Target, a DUF4286 family protein: MPYIIVYITYPTDLAPEVTEKFFEVVKELPFEKELGKETIPVASNANTHGIEVISIMEVKKGKLEEAWAWGRKRMGMFQSIKGLEYEMRLWSTLAEALEGTDYSHPE

Starting nanobody, numbered sequentially along the chain: EVQLVESGGGQVETGGSLRLSCQASGSTDDIYMYAWFRQRPGKEREFVATIDVGNGLTTYGSSVKGRFTISRDNAKSTVYLQMNSLKPEDTAVYYCYALLTEGESWGQGTQVTVSS

Folding the sequences together gives this model.
Amino acid sequence: MPYIIVYITYPTDLAPEVTEKFFEVVKELPFEKELGKETIPVASNANTHGIEVISIMEVKKGKLEEAWAWGRKRMGMFQSIKGLEYEMRLWSTLAEALEGTDYSHPE
Amino acid sequence: EVQLVESGGGQVETGGSLRLSCQASGSTDDIYMYAWFRQRPGKEREFVATIDVGNGLTTYGSSVKGRFTISRDNAKSTVYLQMNSLKPEDTAVYYCYALLTEGESWGQGTQVTVSS
Repeated sequence: MPYIIVYITYPTDLAPEVTEKFFEVVKELPFEKELGKETIPVASNANTHGIEVISIMEVKKGKLEEAWAWGRKRMGMFQSIKGLEYEMRLWSTLAEALEGTDYSHPE
Repeated sequence: EVQLVESGGGQVETGGSLRLSCQASGSTDDIYMYAWFRQRPGKEREFVATIDVGNGLTTYGSSVKGRFTISRDNAKSTVYLQMNSLKPEDTAVYYCYALLTEGESWGQGTQVTVSS
């Protein structure tokens, strides 16, 4: 079961606009438990380049295409905000990374 | 399960101050962000302020920036909204909000009334 990790960055002065959009997105496209777990629904950081946001979901077996499509729809709602950038990445679990090796998962 | 209970609402004159409190209980380790929302008469519910649980990063709605301050006390699982320089247009029901690992939780709301 992989992770979908979304990375979002935007200038600090856009924070009110992005925050309003985020709540609109949560309302219109709420997380569906059949897709997996929203392990970290939001984590943010402020630095000299702006605001960085990470969200992490763990995808349920057989749901990757559907979860990816859901994530794309959510990020599509943010595309109207000039100066906001995002990336969606698929990440393996430790167990998935160890498949096909001679090592077993430590837990 | 997270329960949120607001307190501190009431009536105040224009230019006055109020401090709202929100006590969180239950699975509070699942909370990633707290927020205050408000619903003004005849309007849709709107965000007022947010605070990230991890690093304390805050965001404010443009109509309250500079006048309102969100804060939290980790030891007490309590979130505050300090409201200064209150205006009649700040009259609303104020809601505490928590974003969880899976879902969200809302308080029942507390009335704030700012008289002219």

The structures were modelled rather than measured, and every binding effect derived from them is a prediction.

## Mutant 1

In p.Ala35Gly+p.Thr59Ser, the replaced alanine had grazed target Phe23 and the threonine had rested on target Ala15. For predicted binding, the pair was very harmful. No reliable pose emerged, so the cost of removing either methyl group was unclear.

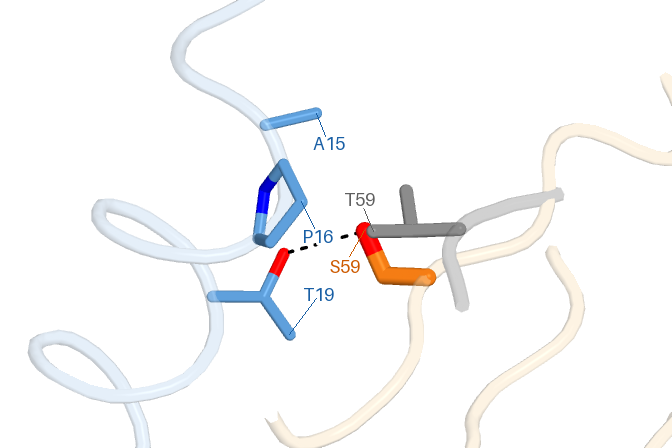
p.Thr59Ser (old side chain gray, new orange) with target Ala15, Pro16 and Thr19 (blue). Dashes in these pictures mark polar contacts in a single prediction; the text follows the consensus of the predictions, so the two can differ.

## Mutant 2

The set p.Asp52Tyr+p.Leu57Glu+p.Leu99Arg+p.Glu104Lys replaced a hydrogen-bonding partner of target Ser44, a leucine on target Ala46 and Ile51, another on target Phe22, Pro41 and Val42, and a glutamate near target Val26. Afterwards, predicted affinity was far lower. The complex could not be modelled confidently, perhaps because charges now faced nonpolar patches.

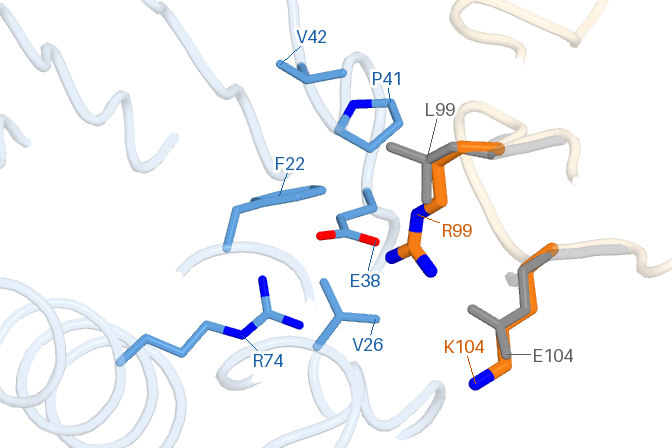
p.Leu99Arg+p.Glu104Lys laid onto the baseline pose, with target Phe22, Val26, Pro41 and Val42.

## Mutant 3

Before p.Thr50Phe+p.Leu100Trp, the threonine lay against target Phe23 and the leucine brushed target Pro41. Against the baseline, this mutant lost heavily on computed affinity. Its placement was uncertain, and the larger rings may not have fitted.

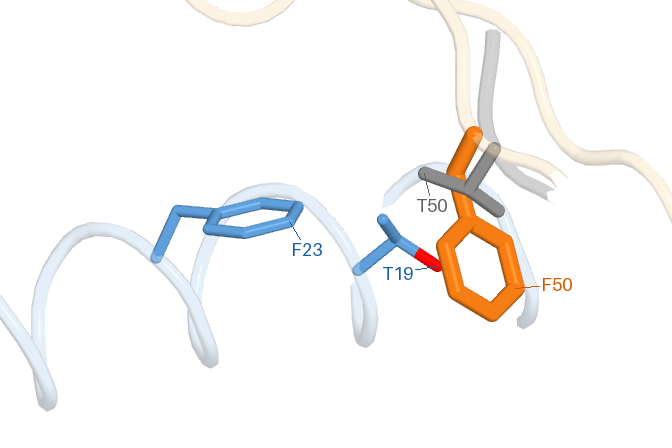
p.Thr50Phe with target Thr19 and Phe23.

## Mutant 4

In p.Tyr32Phe+p.Thr101Asn, the tyrosine had covered target Ile40 and Pro41 and hydrogen-bonded to the backbone of target Thr39, a residue the threonine also touched. This binder was predicted to bind more strongly and became the baseline. Its Phe32 kept the packing, while Asn101 only skimmed target Lys37 to Thr39 and Pro41. The hydroxyl bond appeared dispensable, although neither substitution was isolated.

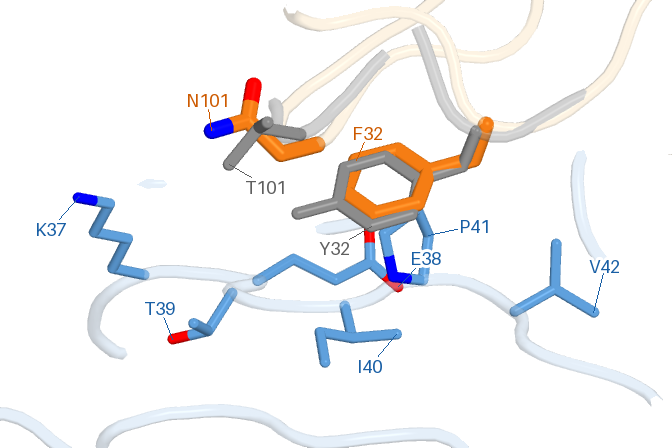
p.Tyr32Phe+p.Thr101Asn with target Lys37 to Val42.

## Mutant 5

The substitution p.Asp52Met removed CDR2 hydrogen bonds to the backbone and side chain of target Ser44. For modelled binding it was beneficial, and it was carried forward. The methionine settled on target Val42, and binder Leu57 gained contact with target Asn45. Nonpolar packing probably suited this site better than a carboxylate, which is costly to strip of water.

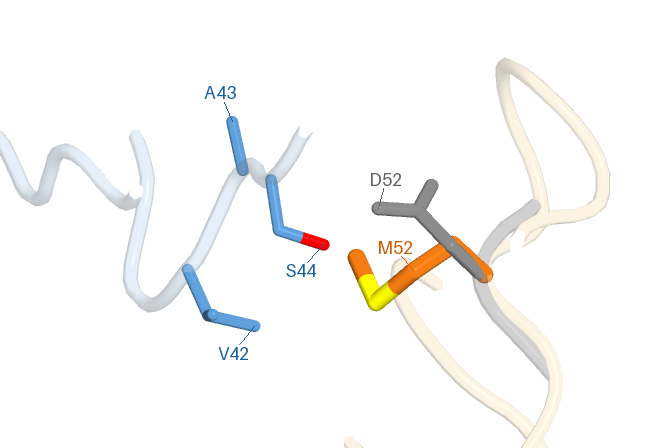
p.Asp52Met with target Val42, Ala43 and Ser44.

## Mutant 6

With p.Phe32Met, a flexible chain replaced the CDR1 ring lying on target Ile40 and Pro41. After this change, expected affinity was lower. Both contacts persisted and binder Asn55 gained a hydrogen bond to target Asn45, so the contacts did not explain the decline.

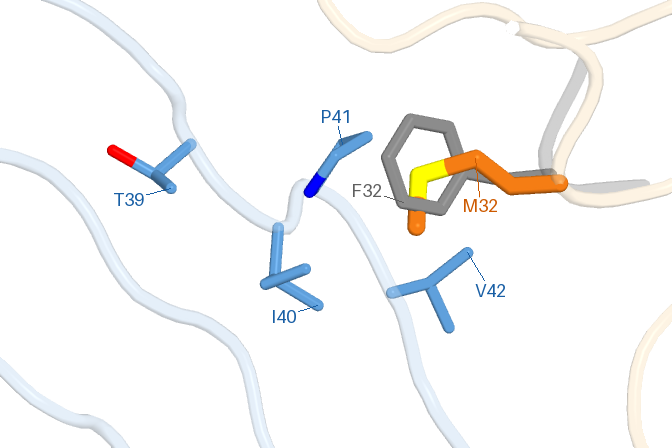
p.Phe32Met with target Thr39 to Val42.

## Mutant 7

In CDR3, p.Leu99Ile+p.Glu102Phe replaced a leucine on target Phe22, Pro41 and Val42, and a glutamate that touched target Phe31 and hydrogen-bonded to the target Glu38 backbone. The mutant lost to the baseline on predicted affinity. The isoleucine missed target Val42, and the phenylalanine met target Phe31 and Lys37 without the hydrogen bond. These losses may have outweighed the added packing, including that of binder Leu57 on target Ala46.

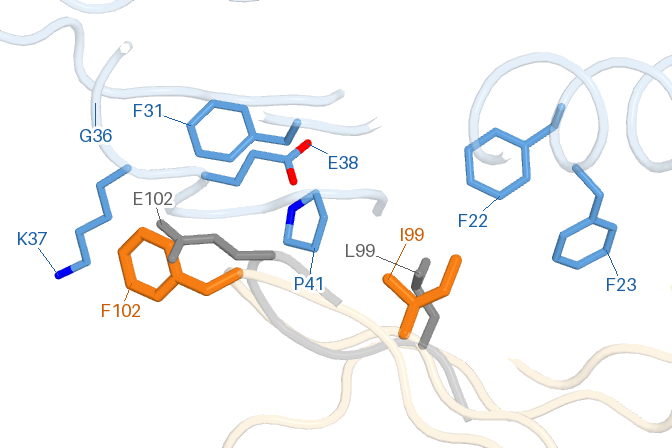
p.Leu99Ile+p.Glu102Phe with target Phe22, Phe31, Lys37, Glu38 and Pro41.

## Mutant 8

The pair p.Phe32Tyr+p.Ala35Pro altered the ring on target Ile40 and Pro41 and the alanine bordering target Phe23. This binder was predicted to bind far more weakly than the baseline. The tyrosine shifted to target Pro41 and Val42, and the proline pressed on target Phe23. Among other rearrangements, binder Thr50 lost target Phe23 and binder Phe47 lost target Pro16, suggesting that the seating of the target helix was disturbed.

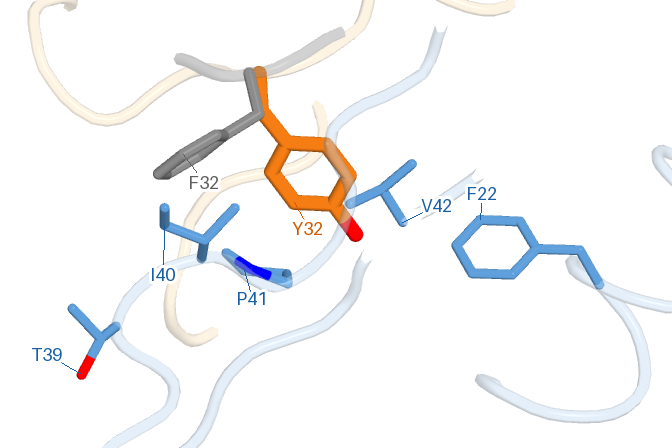
p.Phe32Tyr with target Phe22 and Thr39 to Val42.

## Mutant 9

In p.Phe32Leu, a branched aliphatic chain replaced the ring on target Ile40 and Pro41. The change was harmful to computed binding. The leucine reached only target Pro41, binder Met52 and Leu99 both lost target Val42, and the latter also lost target Pro41. A broad, flat ring may help hold this whole segment in place.

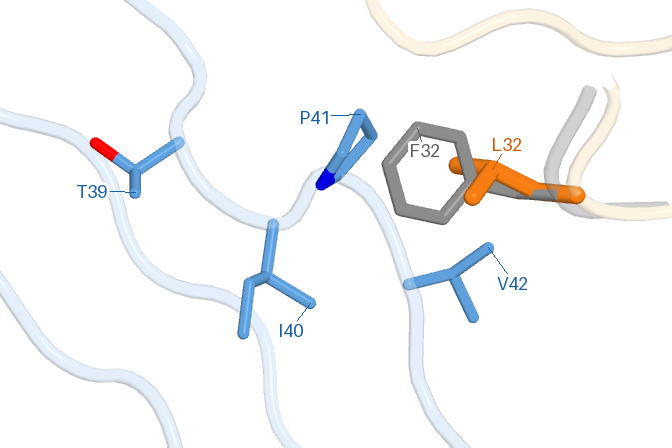
p.Phe32Leu with target Thr39 to Val42.

## Mutant 10

The pair p.Phe32Tyr+p.Ala35Asn again changed the partner of target Ile40 and Pro41 and the small neighbour of target Phe23. Afterwards, modelled affinity was much lower. The tyrosine kept its packing and bonded to the target Thr39 backbone. The asparagine met target Phe23, while binder Thr50 and Phe47 lost target Phe23 and Pro16, respectively. This repeated pattern suggested crowding at binder position 35.

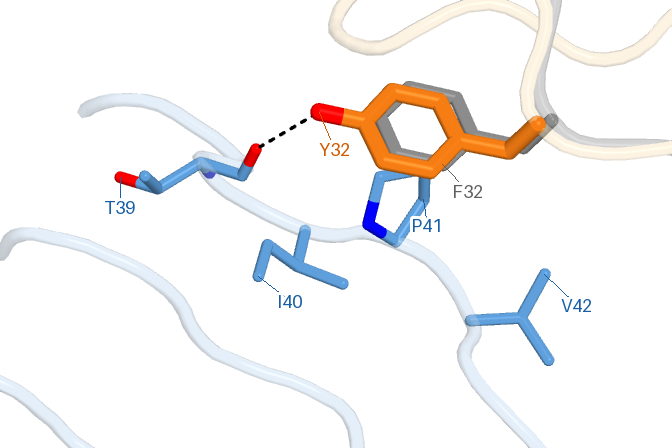
p.Phe32Tyr with target Thr39 to Val42.

## Mutant 11

The residues replaced in p.Phe32Ser+p.Asn55Ser+p.Tyr97Phe+p.Leu99His had contacted, in order, target Ile40 and Pro41; the Ser44 backbone; Phe23; and Phe22, Pro41 and Val42. Against the baseline, the mutant lost by a wide margin on predicted affinity. Binder Ser55 bonded to target Ser44 and binder Phe97 retained target Phe23, but the serine at 32 made only glancing contacts and the histidine missed target Val42. Reduced nonpolar coverage was a plausible cause.

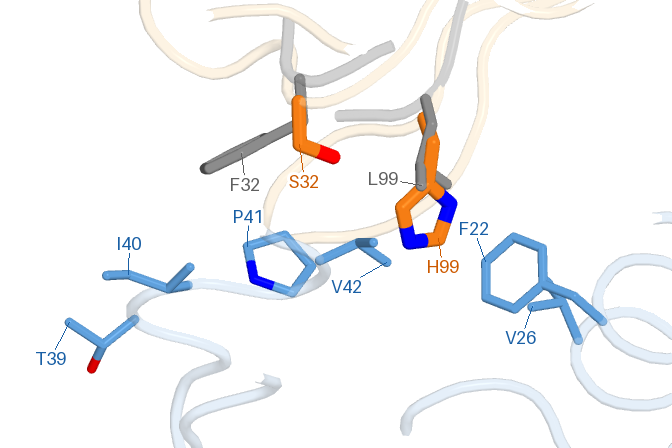
p.Phe32Ser+p.Leu99His with target Phe22, Ile40, Pro41 and Val42.

## Mutant 12

In p.Phe32Tyr+p.Asn55Tyr, the phenylalanine had covered target Ile40 and Pro41, and the asparagine had hydrogen-bonded to the target Ser44 backbone. This binder was expected to bind much more weakly than the baseline. Its Tyr32 added a bond to the target Thr39 backbone, whereas its Tyr55 traded the Ser44 bond for packing on target Asn45, which binder Leu57 lost. That trade may have been costly, although a penalty from Tyr32 could not be excluded.

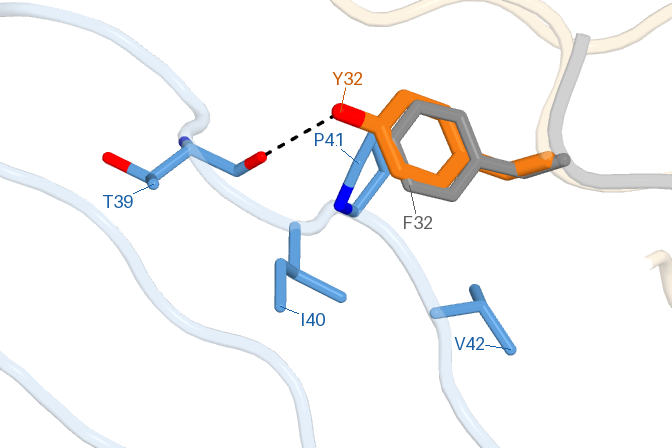
p.Phe32Tyr with target Thr39 to Val42.

## Mutant 13

The pair p.Thr59Arg+p.Tyr97Asp replaced residues resting on target Ala15 and Phe23, respectively. For predicted binding, it was severely harmful. No dependable pose was obtained, possibly because both nonpolar contacts were now assigned to charged side chains.

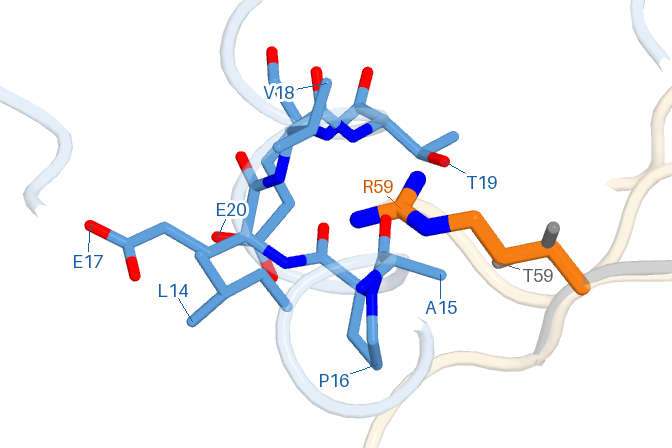
p.Thr59Arg laid onto the baseline pose, with target Leu14 to Glu20.

## Mutant 14

With p.Thr59Val, a methyl replaced the hydroxyl of the residue touching target Ala15. Computed affinity was about the same, and the baseline was retained. Valine preserved the contact, suggesting that shape mattered more here than the hydroxyl.

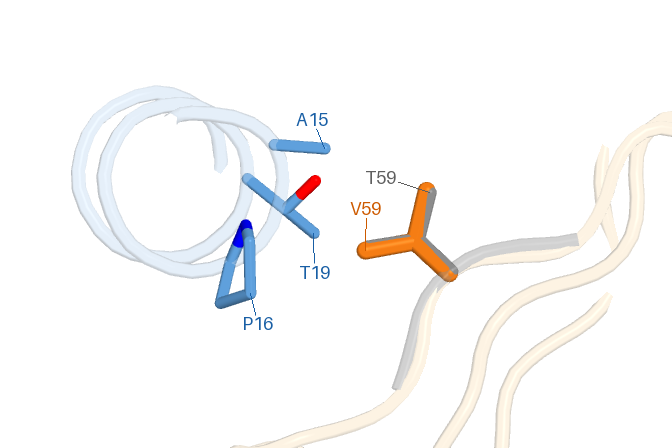
p.Thr59Val with target Ala15, Pro16 and Thr19.

## Mutant 15

Before p.Met33Pro+p.Asn101Arg, the methionine lay against target Phe23 and the asparagine skimmed target Glu38, Thr39 and Pro41. The mutant lost to the baseline on modelled affinity. The arginine bonded to the target Thr39 backbone, but the proline touched target Val42 instead of Phe23. Binder Phe47 and Leu99 also lost target Pro16 and Val42, respectively, so poorer packing probably outweighed the new bond.

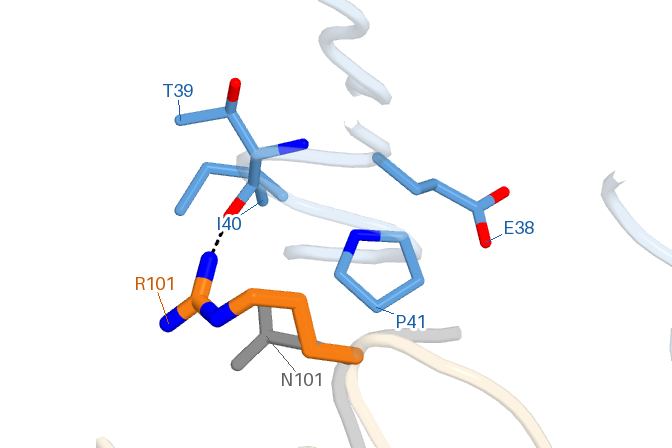
p.Asn101Arg with target Glu38 to Pro41.

## Mutant 16

Of the residues replaced in p.Thr28Val+p.Val53Ser+p.Asn101Ser+p.Gly103Thr, only the asparagine had consistently reached the target, lightly touching Glu38, Thr39 and Pro41. This binder was predicted to bind more strongly and became the baseline. Its Ser101 hydrogen-bonded to the target Glu38 backbone, and the backbone of its Glu102 gained a bond to the same residue. These bonds may have anchored CDR3, although the other three substitutions, still without steady contacts, could have helped indirectly.

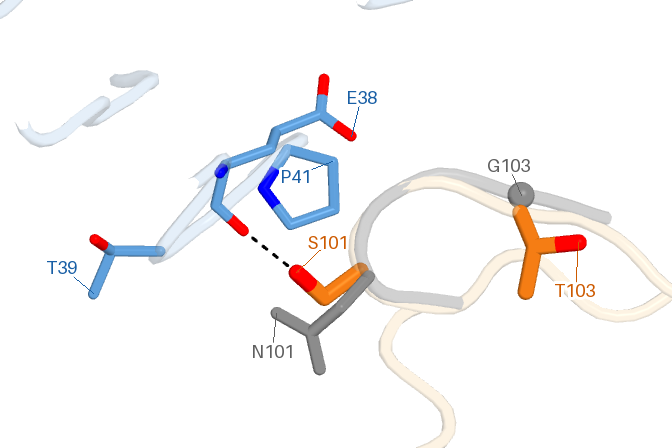
p.Asn101Ser+p.Gly103Thr with target Glu38, Thr39 and Pro41.

## Mutant 17

In p.Asn55Thr+p.Ser101Val, the asparagine had hydrogen-bonded to target Asn45 and the Ser44 backbone, and the serine to the target Glu38 backbone. After these substitutions, predicted affinity was lower. The threonine kept the Ser44 bond, but the other two bonds gave way to simple packing, which probably served these polar partners less well.

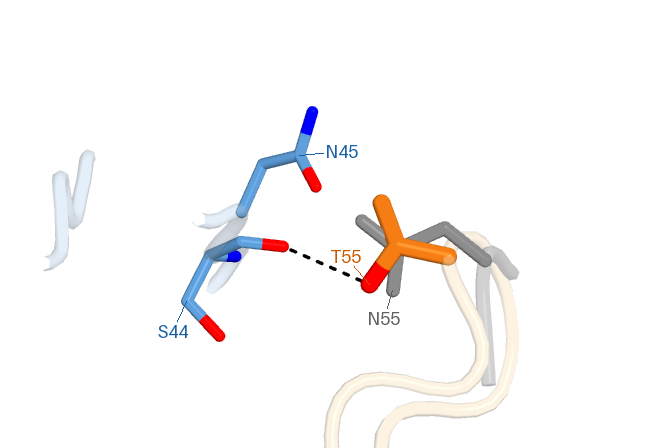
p.Asn55Thr with target Ser44 and Asn45.

## Preferences of the target

The best design was mutant 16, which carried p.Thr28Val+p.Tyr32Phe+p.Asp52Met+p.Val53Ser+p.Thr101Ser+p.Gly103Thr relative to the starting nanobody and far surpassed it in predicted binding.

Final sequence: EVQLVESGGGQVETGGSLRLSCQASGSVDDIFMYAWFRQRPGKEREFVATIMSGNGLTTYGSSVKGRFTISRDNAKSTVYLQMNSLKPEDTAVYYCYALLSETESWGQGTQVTVSS

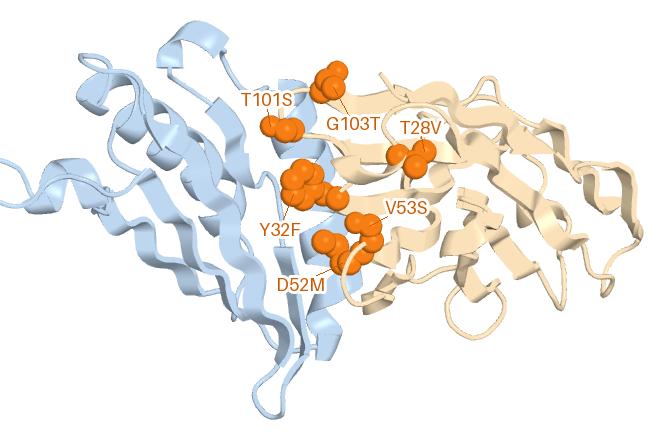
The final complex, with the target pale blue, the binder pale orange and substituted side chains as orange spheres.

The predictions favored a largely nonpolar centre. Binder Met33, Phe37, Phe47, Thr50 and Tyr97 surrounded target Phe23, with a small alanine at position 35 and either threonine or valine at 59 against target Ala15. Along target Ile40 to Ala43, phenylalanine outperformed methionine and leucine at binder position 32, and methionine outperformed aspartate at 52, while binder Leu99 bridged target Phe22 and Pro41.

On either side, the models favored hydrogen bonds, from binder Asn55 to target Ser44 and Asn45, and from binder Ser101 and Glu102 to target Glu38. They disfavored designs with charges at binder positions 57, 59, 97 or 99, a bulky ring at 50 or 55, proline at 33, or replacement of Ala35, although each of these cautions rested on substitutions made in combination.